Client: What surface of the target does this antibody Fv cover?

Consultant: The modelled site is a mostly helical face, with an adjoining loop and strands, on a YafQ family toxin from a Prevotellaceae type II toxin-antitoxin system. All structures and outcomes here are computed rather than measured, and real binding may differ.

Client: Here is the target: MELKVTTQFKKDLKRYKHHVNLMNSLEIVLCRLQEEGEVAPEYLPHPLRGDYKDCMECHVMDDFLLIWFDKSEPVIKLLRLGSHAELFGKGKKK

And the starting antibody: VH: EVQLVESGGGLVQPDGSLRLSCAVSGYKITKTSYFNWIRQTPGKGLEWVASVILFDMEDYNPSVKGRITISRDGSKNTFYLQMNSLRAEDTAVYYCAKDKLPNKYRVFDVWGQGTLVTVSS VL: DIQLTQSPSSLSASVGDRVTITCRASKSINVNGGEGVNWYQQKPGRAPKLLIYASSNLLSGVPSRFSGSGSGTHFTLTISSLQPEDFATYYCQQYQFWLWTFGQGTKVEIK

This is the structural model for those sequences.
Amino acid sequence: MELKVTTQFKKDLKRYKHHVNLMNSLEIVLCRLQEEGEVAPEYLPHPLRGDYKDCMECHVMDDFLLIWFDKSEPVIKLLRLGSHAELFGKGKKK
Amino acid sequence: EVQLVESGGGLVQPDGSLRLSCAVSGYKITKTSYFNWIRQTPGKGLEWVASVILFDMEDYNPSVKGRITISRDGSKNTFYLQMNSLRAEDTAVYYCAKDKLPNKYRVFDVWGQGTLVTVSS
Amino acid sequence: DIQLTQSPSSLSASVGDRVTITCRASKSINVNGGEGVNWYQQKPGRAPKLLIYASSNLLSGVPSRFSGSGSGTHFTLTISSLQPEDFATYYCQQYQFWLWTFGQGTKVEIK
């Protein structure tokens, strides 16, 4: 599989490029995704719905999520990296 | 065996420009590979200059802000340091180094032999 | 920024001596997240060579007479029985607070 990135994904990466544990976990996830087309079960991969139709999500670590589009073999397009609140807008609600 | 070889050093006038190259063998450069430039002077010792990291993101020592650019070219298995507006304090031996051990710990595990950059006064 | 200060700046020792080099950080270094202090050896005219990573982990192929320890602001490199090939300059290094920084070096010379 070939990994490609969006402009928004590059912005997400820049926000977290110094978060050493997150970047290391992300590399593990991305290496397997590139080599095998899948993410290990401990990262809790699952499909998304609605605006993210045909996308997958996993938990890279803690509250950090990776979202990718995988319906374009041999390409996987990385879309978002961030906390649940940042990606789904939960910061004002309790 | 991973090897790194620097080239492109030499004598340059103040405010001049120079491009350093680091050729990599025994290791294929990918978008997940991390590489660094480090410089060394007798007076200041070792100083980190720049990194190229995941998906060509760049990181720089504040001391070189706006004057230096790191990049890589996977098709040539090479990464570069573009140096502009050079000053006397940029005179140093410049090393390139591979970053990250197999266990993903960030450290400079393989170094090149170095290339000398001299900025004349 | 974090500063690393090594002591001593230089030392003279004989083959077979036990040598201890200290690296003091201006701020505490968190070792629990896989961070810590790395140690390099450099001989004249040569590039640095990695010895120890994450404060205490010996790189494969480095002789077992080298060891590292420490936490917080104090870290050490120890050579248990100095050999002729160990006369060199040693540097500590860290990656926290968004920067790679090195100590000023400790030169180990023949007595």
């Amino acid at each position: 599989m070939e990994l490609k990135v969006t402009t928004q994904f590059k912005k997400d990466l820049k926000r977290y490029k110094h978060h050493v544990n997150l970047m290391n976990s992300l590399e593990i996830v991305l290496c397997r995704l590139q080599e095998e087309g899948e993410v290990a079960p401990e990262y809790l991969p699952h499909p998304l719905r609605g605006d993210y139709k045909d996308c997958m999500e996993c938990h890279v670590m803690d509250d950090f999520l990776l979202i990718w589009f995988d319906k374009s073999e041999p390409v996987i397009k990385l879309l978002r990296l961030g906390s649940h609140a940042e990606l789904f807008g939960k910061g004002k609600k309790k | 065996e991973v090897q790194l070889v620097e080239s492109g050093g030499g004598l340059v006038q103040p405010d001049g420009s120079l491009r350093l190259s680091c050729a990599v063998s025994g290791y294929k450069i990918t978008k997940t590979s991390y590489f660094n430039w480090i410089r060394q002077t007798p007076g200041k010792g070792l100083e980190w200059v720049a990194s190229v990291i995941l998906f060509d993101m760049e990181d720089y020592n504040p001391s070189v802000k706006g004057r230096i650019t790191i990049s890589r070219d996977g098709s040539k298995n090479t990464f570069y340091l573009q140096m502009n507006s050079l000053r006397a304090e940029d005179t140093a031996v410049y090393y390139c180094a591979k970053d990250k051990l197999p266990n993903k710990y960030r450290v400079f595990d393989v170094w090149g032999q170095g290339t000398l950059v001299t900025v004349s006064s | 920024d974090i500063q690393l200060t090594q002591s001593p700046s230089s030392l003279s020792a004989s083959v077979g001596d036990r040598v201890t080099i200290t690296c003091r950080a201006s701020k505490s270094i968190n070792v629990n997240g896989g961070e810590g202090v790395n140690w390099y050896q450099q001989k004249p005219g040569r590039a640095p060579k990695l010895l120890i990573y994450a404060s205490s982990n010996l790189l494969s192929g480095v002789p077992s007479r080298f060891s590292g320890s420490g936490s917080g602001t104090h870290f050490t490199l120890t050579i248990s029985s100095l050999q002729p090939e160990d006369f060199a300059t040693y540097y500590c290094q860290q990656y926290q607070f968004w920067l790679w920084t090195f100590g000023q070096g400790t030169k180990v010379e023949i007595k």

Consultant: Antibody residues take H: for heavy or L: for light, and target residues have no prefix. Numbering runs sequentially along each chain.

Client: Is the H:Met57Tyr design worse at binding than the start?

Consultant: Yes, it's predicted to be worse, so the start remains the current lead. Neither design is reliably placed on the target, so contacts can't explain this CDR-H2 result.

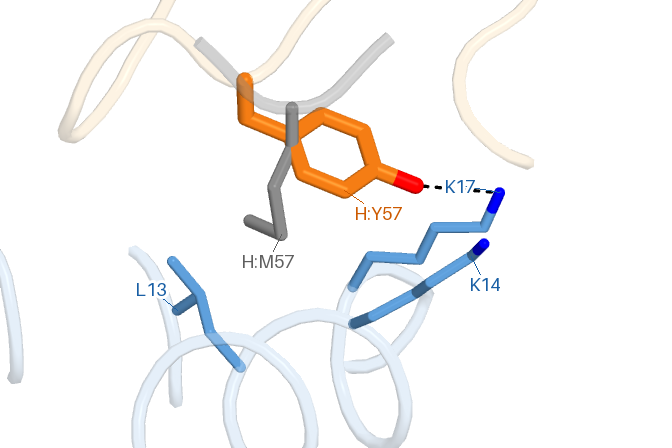
H:Met57Tyr near Leu13, Lys14 and Lys17, with the old side chain gray, the new one orange and target residues blue. Here and below, any dashes link polar atoms that lie close in one sampled model; the discussion ignores those that don't recur across predictions.

Client: Does H:Met57Glu lose affinity?

Consultant: No, it gains predicted affinity and becomes the current lead. A defined pose emerges, with the glutamate forming salt bridges to Lys10 and Lys17 and lying against Leu13 and Lys14. Its negative charge, which methionine and tyrosine lack, probably suits this lysine-rich patch.

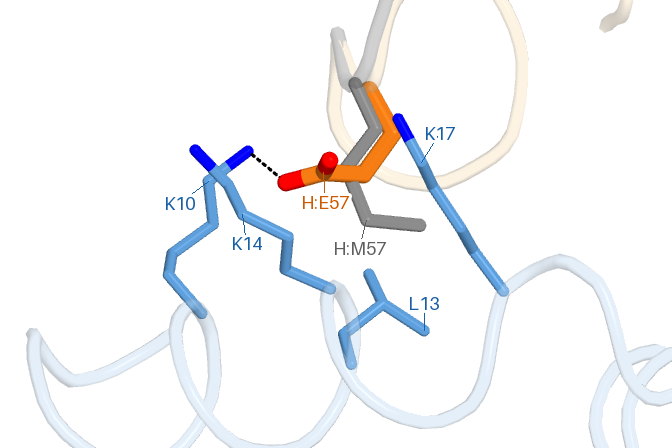
H:Met57Glu with Lys10, Leu13, Lys14 and Lys17.

Client: Does H:Glu57Met/H:Asp59Glu/L:Gly33Leu bring stronger binding?

Consultant: No, predicted binding weakens, and the pose becomes uncertain. Losing the H:Glu57 salt bridges is the likeliest cause, though H:Asp59, which engages Lys17 and His18, changes too.

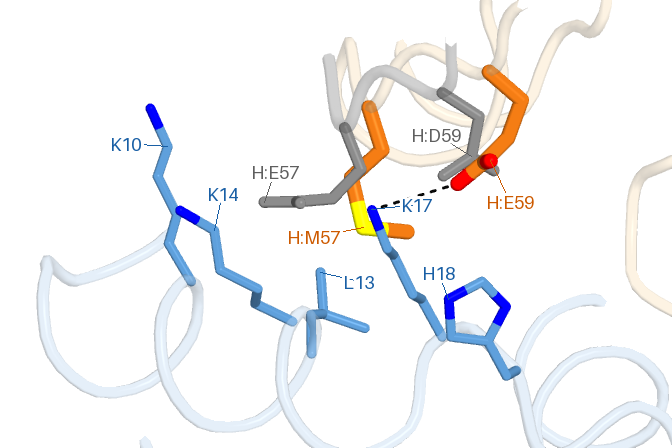
H:Glu57Met/H:Asp59Glu with Lys10, Lys17 and His18.

Client: What's the binding outcome of H:Tyr105Asp/L:Gly33Asn/L:Phe97Lys?

Consultant: A predicted improvement, and all three carry forward. In CDR-L1, L:Asn33 hydrogen-bonds to Asn21, where glycine has no lasting contact. That amide may explain the gain, since the other two positions stay off the target, but it isn't tested alone.

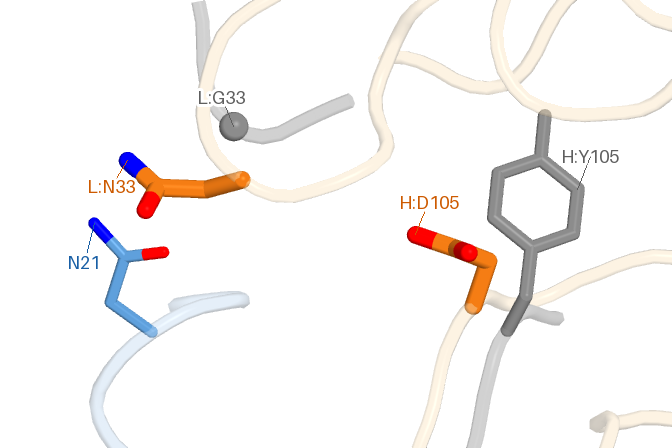
L:Gly33Asn/H:Tyr105Asp with Asn21.

Client: Rate H:Leu54Pro/H:Phe55Glu/H:Glu57Gln/L:Trp98Ser as positive, negative or null for affinity.

Consultant: Strongly negative, by prediction, with no dependable pose. In the current lead, H:Phe55 sits in a hydrophobic pocket of Leu3, Val5, Phe9, Leu13, Leu30 and Leu78, where burying a charge is probably costly. The design also gives up the charge of H:Glu57 and the tryptophan against His18, and proline may distort CDR-H2.

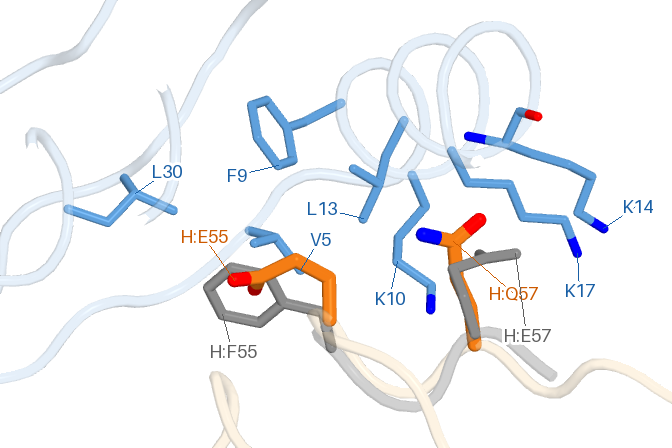
H:Phe55Glu/H:Glu57Gln laid onto the earlier pose, with Phe9, Lys10, Leu13 and Lys17.

Client: Is H:Leu54Met/L:Asn32Ser/L:Val37Leu worse at binding than the current lead?

Consultant: No, it's modelled as better, and all three stay. The flexible H:Met54 keeps leucine's contact with Glu27 and also reaches Leu26, while H:Ile53 settles against Lys17. L:Ser32 grazes Asn21, and L:Leu37 is off the interface. Better packing may outweigh the loss of L:Asn33's hydrogen bond.

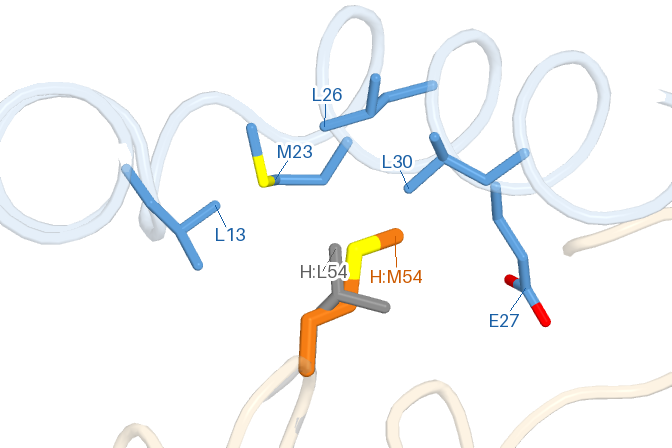
H:Leu54Met with Leu13, Leu26, Glu27 and Leu30.

Client: Does H:Met54Trp/H:Phe55Lys/H:Lys100Glu/H:Lys104Arg lose affinity?

Consultant: Yes, a large loss is predicted, and the antibody has no settled placement. Lysine probably suits the hydrophobic pocket no better than glutamate, and tryptophan may crowd Leu26 and Glu27. The two CDR-H3 changes could also contribute.

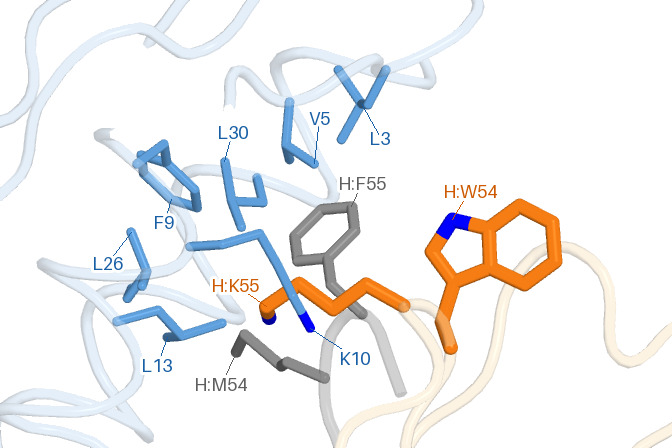
H:Phe55Lys/H:Met54Trp laid onto the earlier pose, with Phe9, Leu13, Leu26 and Leu30.

Client: Does H:Met54Leu/H:Lys104Arg/L:Lys97Asn strengthen binding?

Consultant: No, computed binding weakens. H:Leu54 touches Leu13 and Leu26 but leaves Glu27, and L:Asn97 loses a faint contact with His18. H:Arg104 keeps the backbone hydrogen bond to Asn24 and adds a salt bridge to Glu27, so an extra charge pair doesn't guarantee a gain. The contacts don't single out a cause.

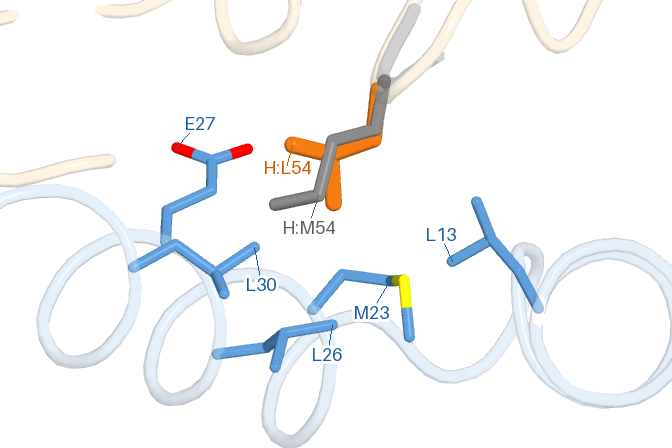
H:Met54Leu with Leu13, Met23, Leu26 and Glu27.

Client: What's the outcome of H:Tyr34Asp/H:Asp59Ser/L:Asn33His?

Consultant: A large reduction in predicted binding. In CDR-H1, H:Asp34 puts a negative charge beside Glu27, while H:Ser59 loses the salt bridge to Lys17 and the hydrogen bond to His18. H:Glu58's backbone also lets go of Lys17. These costs seem to outweigh gains that include L:His33's backbone hydrogen bonds with Val20 and Asn21.

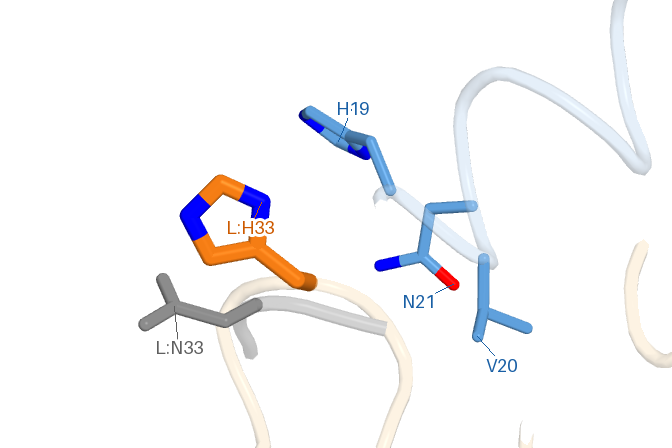
L:Asn33His with His19, Val20 and Asn21, the old binder laid onto the new pose.

Client: How would you rate H:Glu58Ile/H:Lys100Ser/H:Arg106Ser/L:Ser32His for affinity?

Consultant: The prediction is strongly negative, with no trustworthy pose. The old contacts explain little: H:Glu58 binds Lys17 through its backbone, H:Arg106 and L:Ser32 only brush Asn24 and Asn21 respectively, and H:Lys100 has no stable contact. Altered loop shapes are one possibility.

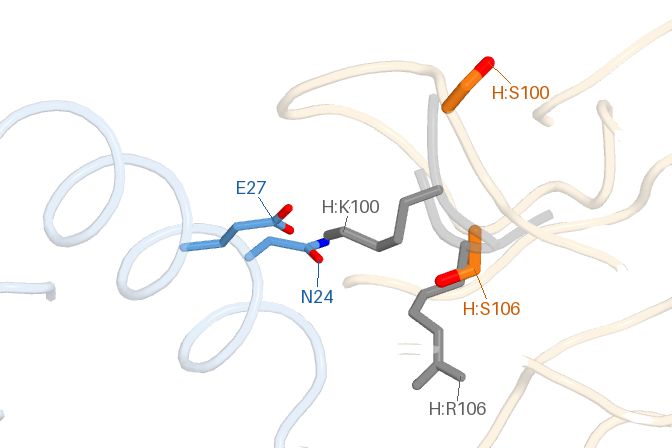
H:Arg106Ser/H:Lys100Ser laid onto the earlier pose, with Asn24 and Glu27.

Client: Is H:Phe55Glu/H:Glu57Gln/L:Tyr95Trp worse than the current lead?

Consultant: Yes, far worse in predicted binding, and its placement is unclear. Again a charge replaces the pocket's phenylalanine, and neutral glutamine can't form salt bridges with Lys10 and Lys17. Those changes probably dominate, though enlarging L:Tyr95, which rests on Val20, may matter.

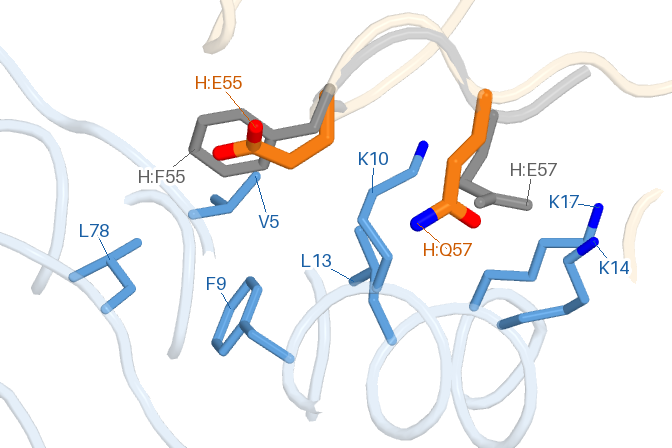
H:Phe55Glu/H:Glu57Gln laid onto the earlier pose, with Phe9, Lys10, Lys17 and Leu78.

Client: Does H:Tyr34Asn/H:Phe55Leu/L:Gly34Pro lose affinity?

Consultant: Yes, predicted affinity falls sharply. Leucine still occupies the pocket but loses Leu3 and the backbone hydrogen bond to Lys10, and H:Glu57 loses its Lys10 salt bridge. H:Asn34 leaves the target, while L:Pro34 presses on Val20 and Asn21. The pocket may need the ring's size as well as its hydrophobicity, though that change isn't isolated.

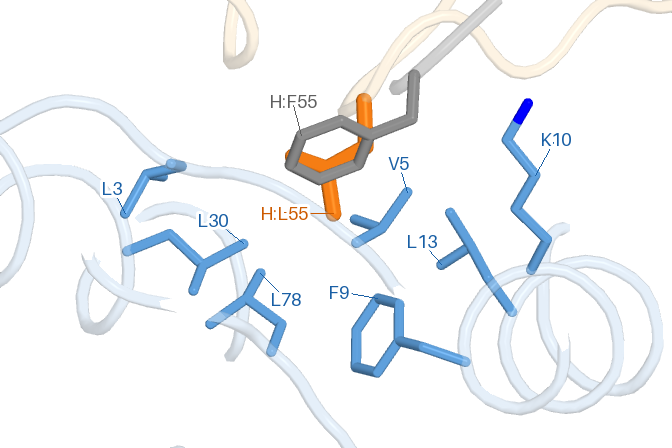
H:Phe55Leu with Leu3, Val5, Phe9, Lys10 and Leu78.

Client: Does H:Glu58Thr/H:Asp59Glu/L:Trp98Met/L:Leu99Arg bring stronger binding?

Consultant: Yes, stronger binding is expected, making this the current lead. H:Thr58 keeps the backbone bond to Lys17, and H:Glu59 keeps the Lys17 salt bridge and His18 hydrogen bond. L:Met98 meets Lys17 in place of His18, and L:Arg99 has no lasting contact. H:Met54 gains Leu13 and Met23, and H:Tyr34 gains Glu27, so the benefit may come from a closer overall fit.

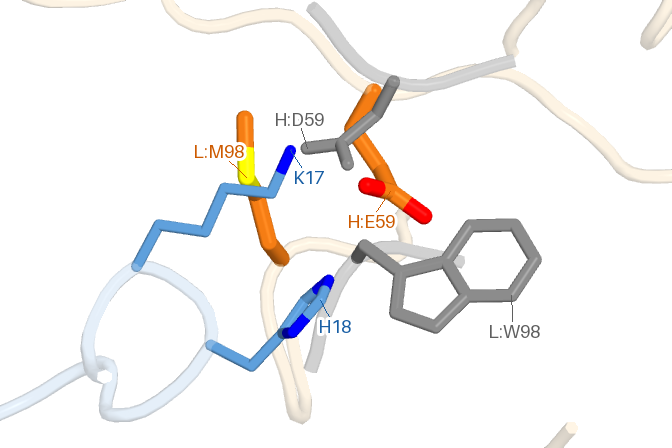
H:Asp59Glu/L:Trp98Met with Lys17 and His18.

Client: What's the binding outcome of H:Phe35Leu?

Consultant: No meaningful shift is predicted, so phenylalanine stays. Neither side chain engages the target, which probably explains it, although H:Arg106 gains contact with Asn24.

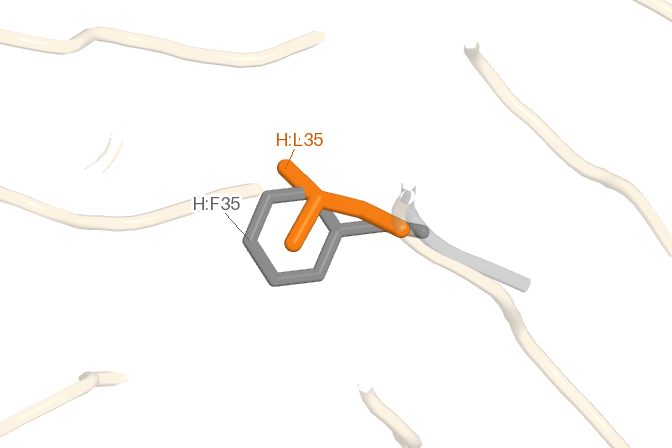
H:Phe35Leu, with no target residue close enough to draw.

Client: Rate H:Thr32Val/H:Tyr34His/H:Glu59Gln/L:Tyr95Leu for affinity.

Consultant: Positive, by prediction, and all four are kept. H:Gln59 trades the salt bridge for a hydrogen bond to Lys17's backbone and still bonds to His18, so charge seems dispensable there. H:Val32 and L:Leu95 keep their respective contacts with Leu30 and Val20, and shedding hydroxyl groups may suit those nonpolar partners. H:His34 only skims Glu27. The gain comes despite H:Asp99 approaching the like-charged Glu27, and no single change can take credit.

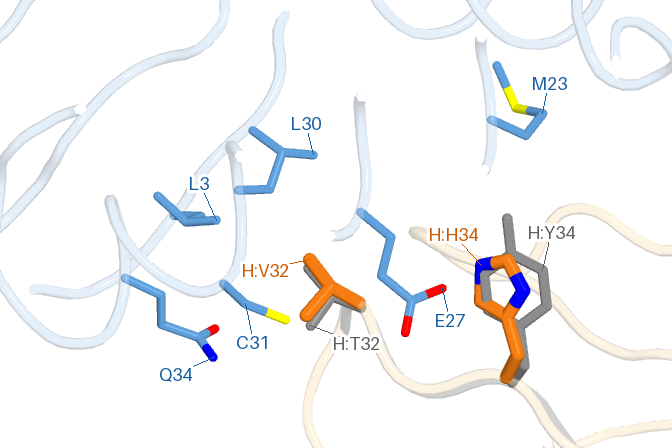
H:Thr32Val/H:Tyr34His with Met23, Glu27, Leu30 and Cys31.

Client: Is H:His34Leu/H:Phe55Glu/H:Leu101Asn worse at binding than the current lead?

Consultant: Yes, it's predicted to be far worse. H:Glu55 merely brushes Val5, Lys10 and Leu13, and H:Asn101 loses leucine's contacts with Asn24, Glu27 and Ile28. H:Met54 loses packing and H:Glu57 its Lys10 salt bridge, while H:Leu34 skims Glu27 as histidine does. Making two hydrophobic anchors polar probably loosens the interface.

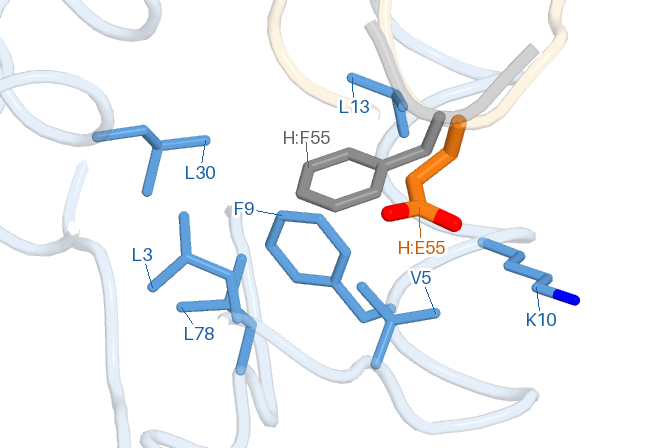
H:Phe55Glu with Val5, Phe9, Lys10, Leu13 and Leu30.

Client: Which design is best overall?

Consultant: The one formed by adding H:Thr32Val/H:Tyr34His/H:Glu59Gln/L:Tyr95Leu, which is predicted to bind far better than the start, in a well-defined pose. It also carries H:Leu54Met/H:Met57Glu/H:Glu58Thr/H:Tyr105Asp and L:Asn32Ser/L:Gly33Asn/L:Val37Leu/L:Phe97Lys/L:Trp98Met/L:Leu99Arg.

Its sequence is: VH: EVQLVESGGGLVQPDGSLRLSCAVSGYKITKVSHFNWIRQTPGKGLEWVASVIMFDETQYNPSVKGRITISRDGSKNTFYLQMNSLRAEDTAVYYCAKDKLPNKDRVFDVWGQGTLVTVSS VL: DIQLTQSPSSLSASVGDRVTITCRASKSINVSNGEGLNWYQQKPGRAPKLLIYASSNLLSGVPSRFSGSGSGTHFTLTISSLQPEDFATYYCQQLQKMRWTFGQGTKVEIK

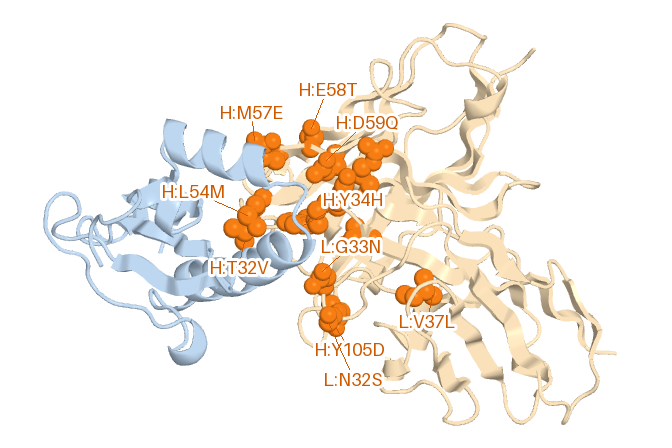
The whole final complex, with the target pale blue, the binder pale orange and side chains that differ from the start as orange spheres.

Client: So what does this target want from a binder?

Consultant: The predictions favor an interface centred on CDR-H2, with phenylalanine at H:55 filling the hydrophobic pocket and glutamate at H:57 pairing with Lys10 and Lys17. That glutamate is the only gain traced to a single change. Beside them, the favored designs have a flexible, nonpolar methionine at H:54 and a side chain at H:59 that can bond with both Lys17 and His18.

Around this core, nonpolar H:Val32, H:Leu101 and L:Leu95 cover Leu30, Ile28 and Val20 respectively. L:Asn33 hydrogen-bonds to Asn21, H:Lys31 pairs with Glu2, and H:Arg106 with Glu27.

The predictions argue most consistently against replacing H:Phe55: every design that does so fares far worse, though always alongside other changes. They also disfavor removing the charge at H:57 and, more tentatively, an acid at H:34, serine at H:59 or a polar residue at H:101.